The target is a DUF2188 domain-containing protein.

Target sequence: MTEIHYGVVRVAGRWRLIGQGLNLDSYDSRKAATRAALRLTSFASGLGVPVDLHVQDENGGLRRKRISLGGRA

Starting nanobody, numbered sequentially along the chain: EVQLVESGGGLVQTGDSLRLSCAASGSISSSAIMAWFRQAPGKQRELVARVFGNGNTNYADFAKVRFTISRDTAKQTVYLQMSSLRPEDTAVYYCAVLDGIRGYWGQGTQVTVSS

The predicted pose of the binder on its target:
Amino acid sequence: MTEIHYGVVRVAGRWRLIGQGLNLDSYDSRKAATRAALRLTSFASGLGVPVDLHVQDENGGLRRKRISLGGRA
Amino acid sequence: EVQLVESGGGLVQTGDSLRLSCAASGSISSSAIMAWFRQAPGKQRELVARVFGNGNTNYADFAKVRFTISRDTAKQTVYLQMSSLRPEDTAVYYCAVLDGIRGYWGQGTQVTVSS
Repeated sequence: MTEIHYGVVRVAGRWRLIGQGLNLDSYDSRKAATRAALRLTSFASGLGVPVDLHVQDENGGLRRKRISLGGRA
Repeated sequence: EVQLVESGGGLVQTGDSLRLSCAASGSISSSAIMAWFRQAPGKQRELVARVFGNGNTNYADFAKVRFTISRDTAKQTVYLQMSSLRPEDTAVYYCAVLDGIRGYWGQGTQVTVSS
């Protein structure tokens, strides 16, 4: 089963929401980017696709947050 | 900005067929995931079927035999062919598209199946 991967990472002073394509969204804070990422993962999980969300911590490490919200949208 | 427009809903009788269409205005990637959901009165919205960019499909159990999802990538349109309709299929049917980090919902089209 194909998994969807999203990331919340800090690049060039901005927090970025990224996926597997070229598009990204940018935010002023990790909190804002993470909130947008959670809305996106909820939508994707509603399609029944496994979703992994990776969020960069204060030390630059990526923390995996495996999200499975079921069929509710 | 992308907008999804559903069509093809209506009032039909038990045993009839219907074809729903959902066209995206604005550009979406050919790799976008397109799907149909439905919501009956008093119930939660539920996935009916989805089609991936590579053409692979997946169906809810209730839809596996009677419904077929398909897409026309050139027209940016997803279809739901519904056969042998039953009163329990009565619902608002919603189109959904996930295009990378962009998620979209349509406004829905009513399907009503009389006994």

The structures are modelled, and each effect on binding reported here comes from a computed interface score, not from an experiment.

## Step 1: R50K + I101F

What happens when two contact residues change together, one in CDR2 and one in CDR3? In the starting nanobody, which is the first parent sequence, R50 hydrogen-bonds to the backbone of the target's L47 and G48. I101 nestles among the target's Y6, I18, N23, L24, D25 and L40. R50K keeps the positive charge, while I101F swaps a branched aliphatic side chain for a larger aromatic one.

The pair is predicted to be strongly damaging, so the parent sequence stays as it is. The model finds no reliable placement for the variant, which leaves no new contacts to read. The bulk of phenylalanine may be too much for the space I101 fills, but the two substitutions cannot be separated.

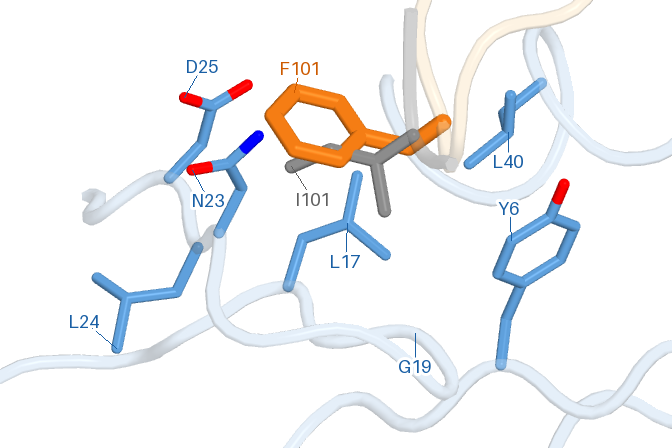
I101F laid onto the earlier pose, with the old side chain gray, the new one orange and the target's Y6, L17, G19, N23, L24, D25 and L40 blue. Only one of the repeated predictions is pictured each time, with dashes for its possible hydrogen bonds; the text follows the consensus of the predictions, so the two can differ.

## Step 2: A96G

Does the small side chain at the start of CDR3 matter? In the parent sequence, A96 only grazes the target's F43 and L47. A96G removes its single methyl group.

The substitution is predicted to be tolerated, with no real change, and the parent sequence keeps A96. G96 still lies near F43 but no longer reaches L47. Nearby, the backbone hydrogen bond to the target's Y6 passes from G100 to I101. Probably little is lost because the methyl group contributed little.

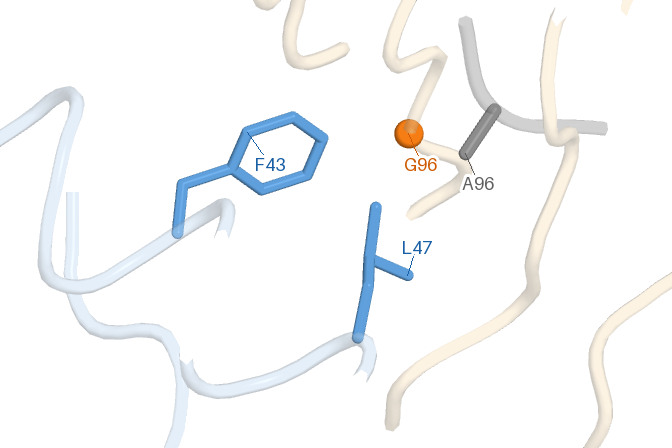
A96G beside the target's F43 and L47.

## Step 3: L98F

Can an aromatic ring do more than leucine in the middle of CDR3? L98 sits against the target's F43, A44 and L47, a greasy surface. L98F keeps the side chain hydrophobic and makes it larger.

This substitution is predicted to be advantageous, and F98 enters the parent sequence. It keeps all three of leucine's contacts and adds the target's I4 and V49. The likely reason is size: a larger hydrophobic group covers more of a hydrophobic patch.

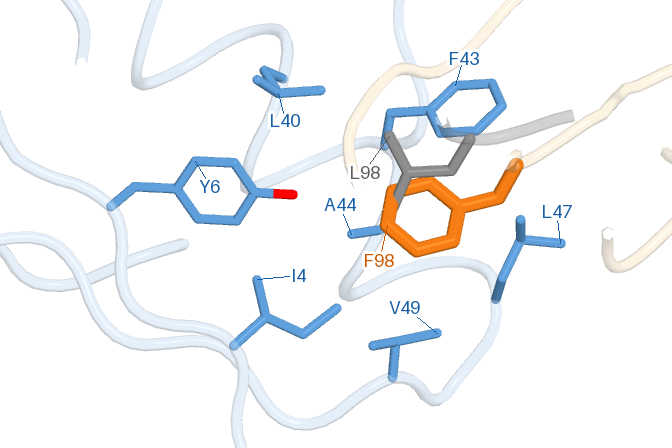
L98F with the target's I4, Y6, L40, F43, A44, L47 and V49.

## Step 4: I33F + F52V + Y104M

What if three hydrophobic residues are exchanged for other hydrophobic ones? In the parent sequence, I33 in CDR1 lies close to the target's V49, F52 in CDR2 rests against M1, and Y104 in CDR3 comes near F43. I33F adds bulk, F52V removes it, and Y104M gives up an aromatic ring.

Together they are predicted to be strongly damaging, and none is carried forward. No dependable pose emerges, so the contacts cannot say which substitution is responsible. Keeping side chains hydrophobic is evidently not enough when their sizes and shapes change together.

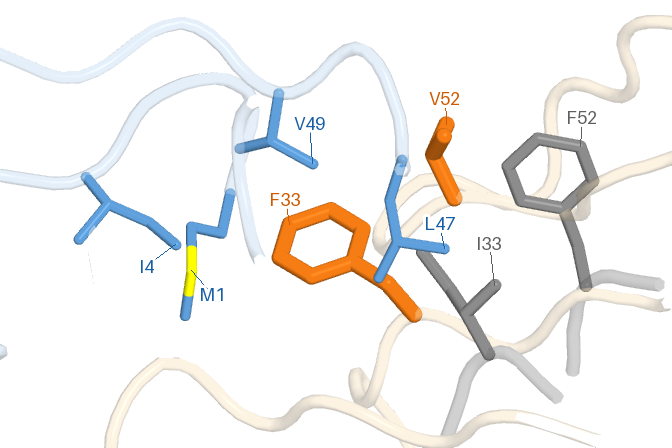
I33F and F52V near the target's M1, I4, L47 and V49.

## Step 5: G103Y

Is there room for a large side chain late in CDR3? G103 has no side chain and merely skims the target's L40 and F43. G103Y puts an aromatic ring there, next to a parent sequence that already carries F98.

The substitution is predicted to be strongly damaging, and G103 stays. The model gives no trustworthy placement. Crowding is a reasonable suspicion, since tyrosine is far larger than glycine, but the contacts cannot confirm it.

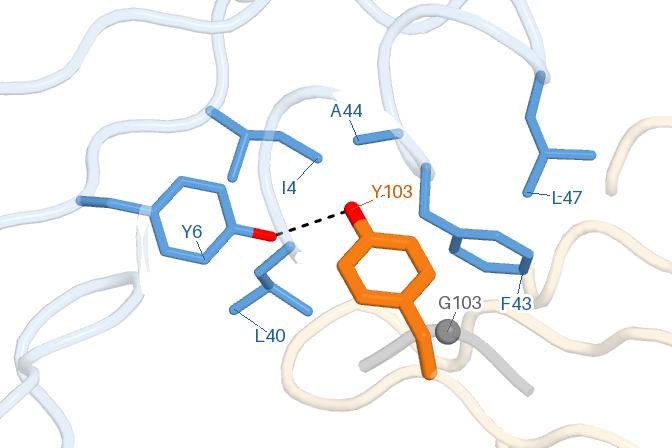
G103Y with the target's I4, Y6, L40, F43, A44 and L47.

## Step 6: I33N + F98D + R102N

How does the interface take a shift toward polar and acidic side chains? I33 lies near the target's V49, and F98 covers I4, F43, A44, L47 and V49. R102 forms a salt bridge with the target's D25 and hydrogen-bonds to the backbone of L24. The substitutions are I33N, F98D and R102N.

The trio is predicted to be strongly damaging, and the parent sequence is unchanged. No reliable pose remains. F98D would set a negative charge against a hydrophobic patch, and R102N removes the positive charge facing D25, so either could contribute.

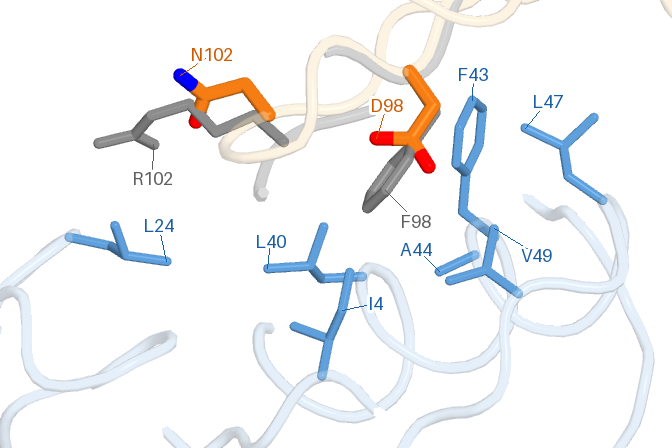
F98D and R102N laid onto the earlier pose, with the target's I4, L24, L40, F43, A44, L47 and V49.

## Step 7: A96W + G100A + Y104F

Can CDR3 take more bulk at its start if the changes elsewhere are small? A96 touches the target's F43, G100 skims I4 and Y6, and Y104 comes near F43. A96W is a very large increase in size, G100A adds one methyl group, and Y104F removes a hydroxyl.

The combination is predicted to be strongly damaging, and all three residues revert. Again the model offers no dependable arrangement. A96W is the largest change and so a natural suspect, though nothing here isolates it.

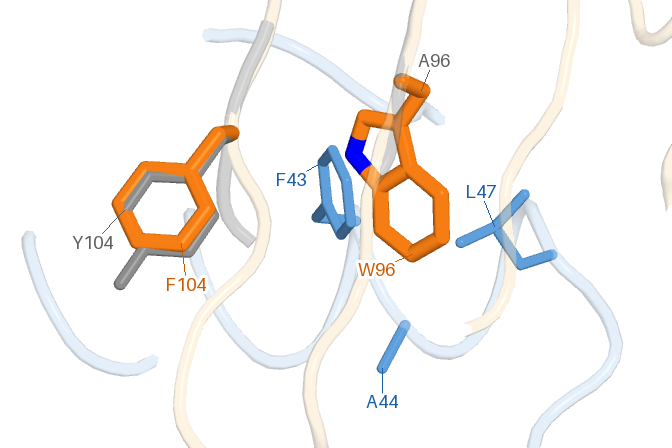
A96W and Y104F laid onto the earlier pose, with the target's F43, A44 and L47.

## Step 8: N58L + F98L + G103Y

What if tyrosine returns at 103 while position 98 goes back to leucine? In the parent sequence, N58 in CDR2 has no steady contact with the target, F98 covers I4, F43, A44, L47 and V49, and G103 skims L40 and F43. N58L comes along as a third substitution.

The set is predicted to be strongly advantageous, and all three enter the parent sequence. Y103 now rests on the target's L40 and F43, L98 keeps F43, A44 and L47, and L58 comes close to G48. The binder's I33 and its framework L47 also gain contact with the target's L47. Since G103Y fails beside F98 in step 5, the smaller leucine may make room for tyrosine, but N58L changes too.

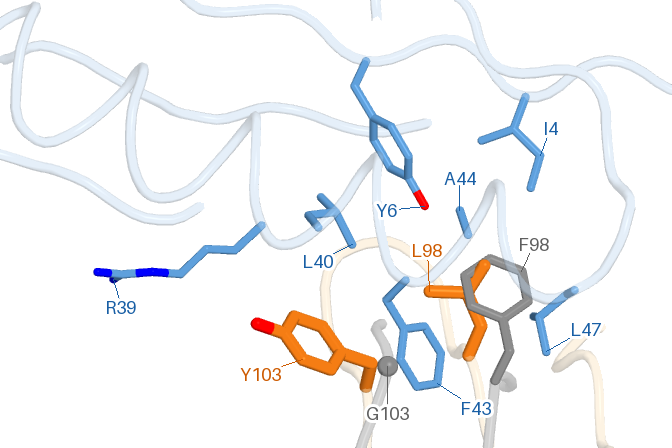
F98L and G103Y with the target's I4, Y6, R39, L40, F43, A44 and L47.

## Step 9: V97L + Y103Q

Can a polar, non-aromatic side chain replace the new tyrosine? Y103 lies against the target's L40 and F43, and its neighbor V97 just reaches F43. Y103Q removes the ring, and V97L slightly enlarges the aliphatic side chain.

The pair is predicted to be strongly damaging, so V97 and Y103 remain. No reliable pose is available for comparison. Glutamine suits a hydrophobic surface poorly, which may matter, but V97L could be equally responsible.

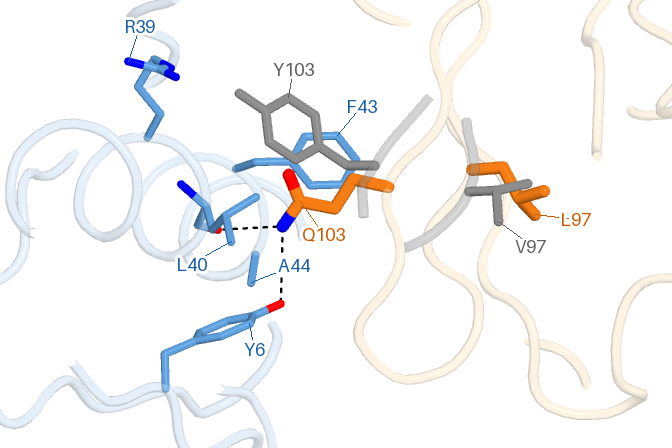
Y103Q and V97L with the target's Y6, R39, L40, F43 and A44.

## Step 10: Y103F + Y104P

Does position 103 need its hydroxyl, and can its neighbor become proline? Y103 contacts the target's L40 and F43, while Y104 only approaches F43. Y103F keeps the ring, and Y104P replaces an aromatic residue with a rigid one.

Together they are predicted to be strongly damaging, and neither is kept. F103 holds on to both L40 and F43, whereas P104 has no steady contact. The larger losses are elsewhere: the backbone hydrogen bond from G100 to Y6, the contact of I101 with Y6, and the salt bridge from R102 to D25. Proline's rigidity may disturb the loop, though the pair leaves this unproven.

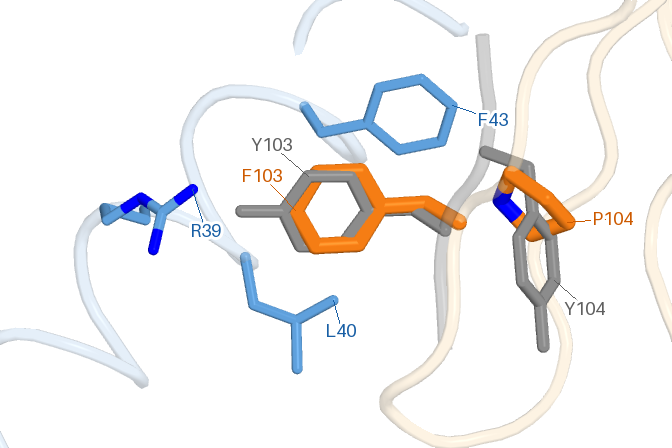
Y103F and Y104P with the target's R39, L40 and F43.

## Step 11: L58F + G100K

Would a long, charged side chain find partners from position 100? L58 lies near the target's G48, and G100 makes a backbone hydrogen bond to Y6. The substitutions are L58F and G100K.

The pair is predicted to be damaging, plainly but not drastically, and the parent sequence stands. K100 keeps the hydrogen bond and gains contact with the target's Q20 and N23, while F58 loses steady contact. On balance the contacts do not explain the result, a reminder that more contacts need not mean a better prediction.

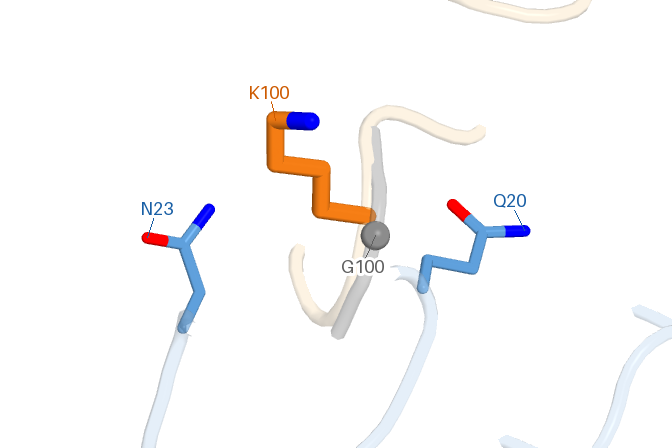
G100K with the target's Q20 and N23.

## Step 12: L98F + G100A

Does phenylalanine at 98 still help now that Y103 is present? L98 covers the target's F43, A44 and L47, and G100 hydrogen-bonds through its backbone to Y6. L98F is tried again, this time with G100A.

The combination is predicted to be strongly damaging, and L98 and G100 stay. F98 adds I4 to leucine's contacts, and A100 also touches I4 while keeping the hydrogen bond. However, A96 loses F43, and I101 loses Y6 and N23. Added bulk may push neighboring residues out of place, but either substitution could be the source.

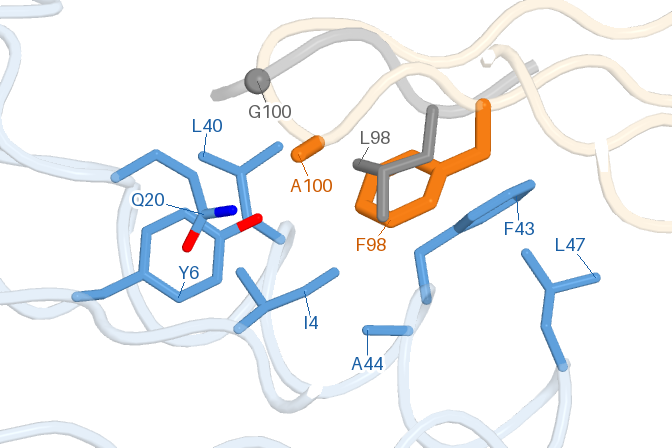
L98F and G100A with the target's I4, Y6, Q20, L40, F43, A44 and L47.

## Step 13: I101Y + Y103F

Can tyrosine take over from the well-buried isoleucine? I101 touches the target's Y6, N23, L24, D25 and L40, and Y103 touches L40 and F43. I101Y brings a larger ring with a hydroxyl, while Y103F removes one.

This pair is predicted to be strongly damaging and is dropped. The whole pose shifts. Y101 meets Y6, G19, Q20, L22 and L24, and F103 spreads over L40, F43, A44 and L47, but I33 loses L47 and A96 loses F43. Tyrosine's size may force the shift, although both positions change.

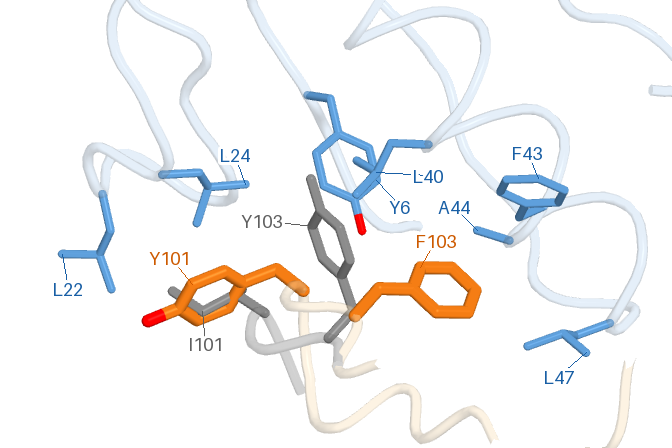
I101Y and Y103F, with the old binder laid onto the new pose and the target's Y6, L22, L24, L40, F43, A44 and L47.

## Step 14: R102V

How much rests on the arginine near the end of CDR3? R102 forms a salt bridge with the target's D25. R102V, made alone, replaces the charged side chain with a short hydrophobic one.

The substitution is predicted to be plainly damaging, and R102 remains. V102 has no steady contact with the target. The simplest reading is charge: valine cannot pair with the acidic D25.

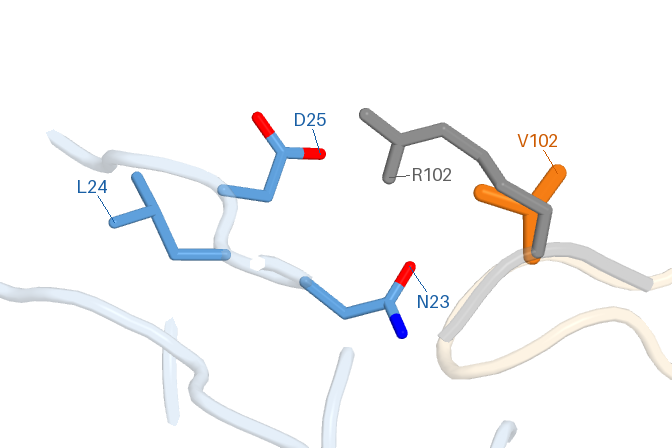
R102V with the target's N23, L24 and D25.

## Step 15: Y103A

Is the tyrosine ring itself essential? Y103 rests on the target's L40 and F43. Y103A, also made alone, cuts the side chain back to a methyl group.

It is predicted to be tolerated, with about the same result, and the parent sequence keeps Y103. A103 loses L40 but still touches F43. The ring therefore seems to add little by itself here, which cautions against crediting it with the gain in step 8.

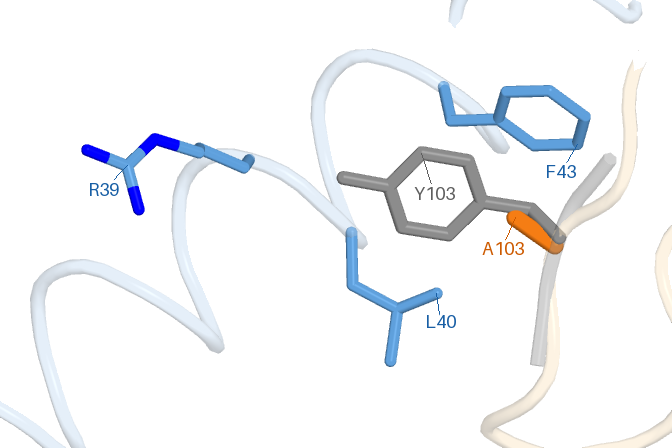
Y103A with the target's R39, L40 and F43.

## Step 16: R50N + A96Y

Can CDR2 give up its arginine while CDR3 gains a ring? R50 hydrogen-bonds to the backbone of the target's L47 and G48 and lies against L47, and A96 touches F43. R50N shortens the side chain and removes its charge, while A96Y adds considerable bulk.

The two together are predicted to be strongly damaging, and neither is adopted. The model yields no dependable pose. The bulk at 96 or the shorter side chain at 50 could be at fault, and the contacts cannot decide.

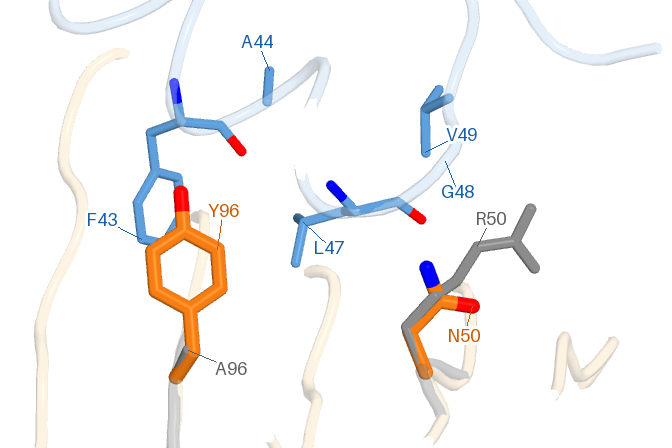
R50N and A96Y laid onto the earlier pose, with the target's F43, A44, L47, G48 and V49.

## Step 17: R50T + F52Q

What if CDR2 trades a charge and a ring for two smaller-scale polar groups? R50 hydrogen-bonds to the backbone of the target's L47 and G48, and F52 lies against T2 and V49. The substitutions are R50T and F52Q.

The pair is predicted to be advantageous, and both join the parent sequence. T50 keeps a hydrogen bond to the backbone of L47 and touches M1, while Q52 contacts M1 and T2 and hydrogen-bonds to the backbone of T2. N54 also gains a hydrogen bond to T2, and L58 reaches M1. Polar side chains that can hydrogen-bond probably suit this edge, but the credit is shared.

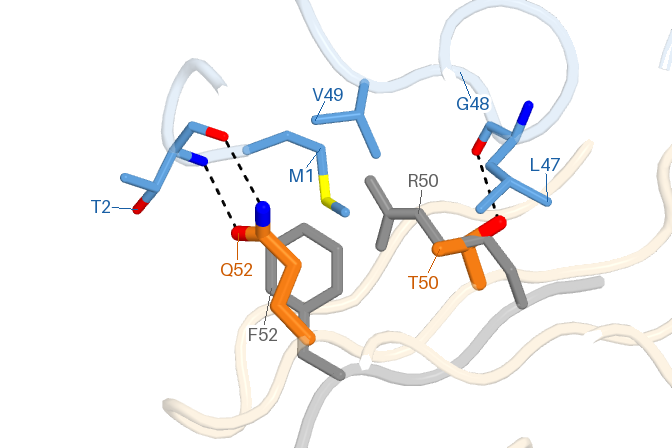
R50T and F52Q with the target's M1, T2, L47, G48 and V49.

## Step 18: I101F + Y103M

Does phenylalanine at 101 fare differently in the improved parent sequence? I101 contacts the target's Y6, I18, N23, L24, D25 and L40, and Y103 contacts L40 and F43. I101F returns, now with Y103M.

The pair is predicted to be strongly damaging, and I101 and Y103 stay. No reliable pose results. As in step 1, the larger ring may not fit where isoleucine does, but here too it has a companion.

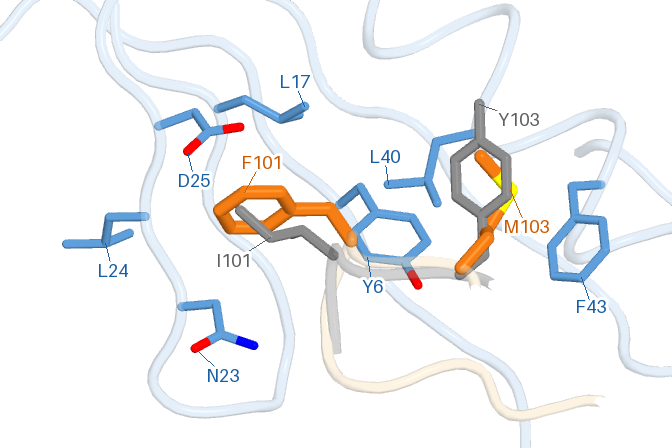
I101F and Y103M with the target's Y6, L17, N23, L24, D25, L40 and F43.

## Step 19: I33V + N56D + L58Y

Can three modest changes refine CDR1 and CDR2? I33 touches the target's I4, L47 and V49, N56 skims M1 and T2, and L58 touches M1 and G48. The substitutions are I33V, N56D and L58Y.

The trio is predicted to be tolerated, with no clear change, so the parent sequence is retained. V33 keeps only L47, D56 gains a hydrogen bond to T2 and firmer contact with M1, and Y58 keeps both of leucine's contacts. The losses and gains may offset each other.

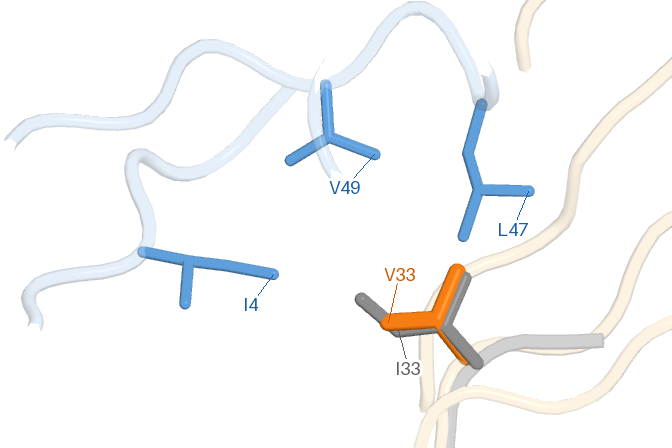
I33V with the target's I4, L47 and V49.

## The best design and what the target wants

The best design overall is the one reached at step 17. It differs from the starting nanobody by R50T, F52Q, N58L and G103Y, and is predicted to be strongly advantageous over it.

Final nanobody sequence: EVQLVESGGGLVQTGDSLRLSCAASGSISSSAIMAWFRQAPGKQRELVATVQGNGNTLYADFAKVRFTISRDTAKQTVYLQMSSLRPEDTAVYYCAVLDGIRYYWGQGTQVTVSS

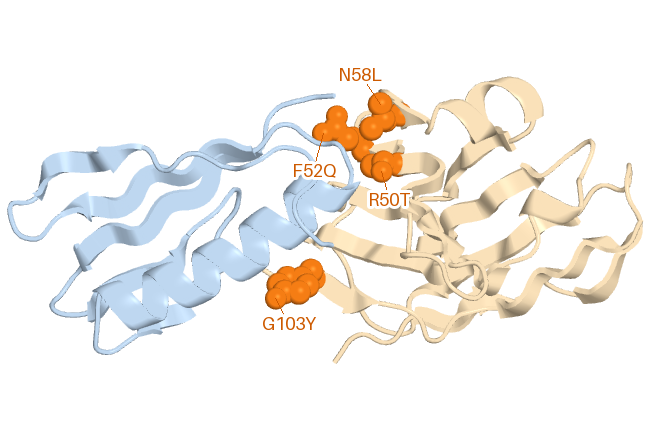
The whole final complex, with the target pale blue, the binder pale orange and the side chains that differ from the start shown as orange spheres.

The predictions favor a CDR3 that meets the target's hydrophobic surface with side chains of the right size. At 98, leucine serves the best design; phenylalanine helps only while 103 is glycine. At 101, isoleucine looks best kept, since phenylalanine and tyrosine fail each time, though always with companions. At 96, alanine or glycine is enough, and large rings appear only in failing combinations.

Position 102 calls for a positive charge facing the target's D25, the clearest lesson because R102V is tested alone. At 103, tyrosine and alanine perform alike beside L98. Glycine at 100 is the safer choice, though its replacements are never tested alone.

In CDR2, the predictions favor threonine at 50 with glutamine at 52, as a pair, near the target's M1, T2 and L47. Leucine at 58 and isoleucine at 33 suit their hydrophobic contacts, and tyrosine and valine there are tolerated together. What to avoid is extra bulk in a packed CDR3, lost charge opposite D25, and confidence in any single substitution that has only been seen in company.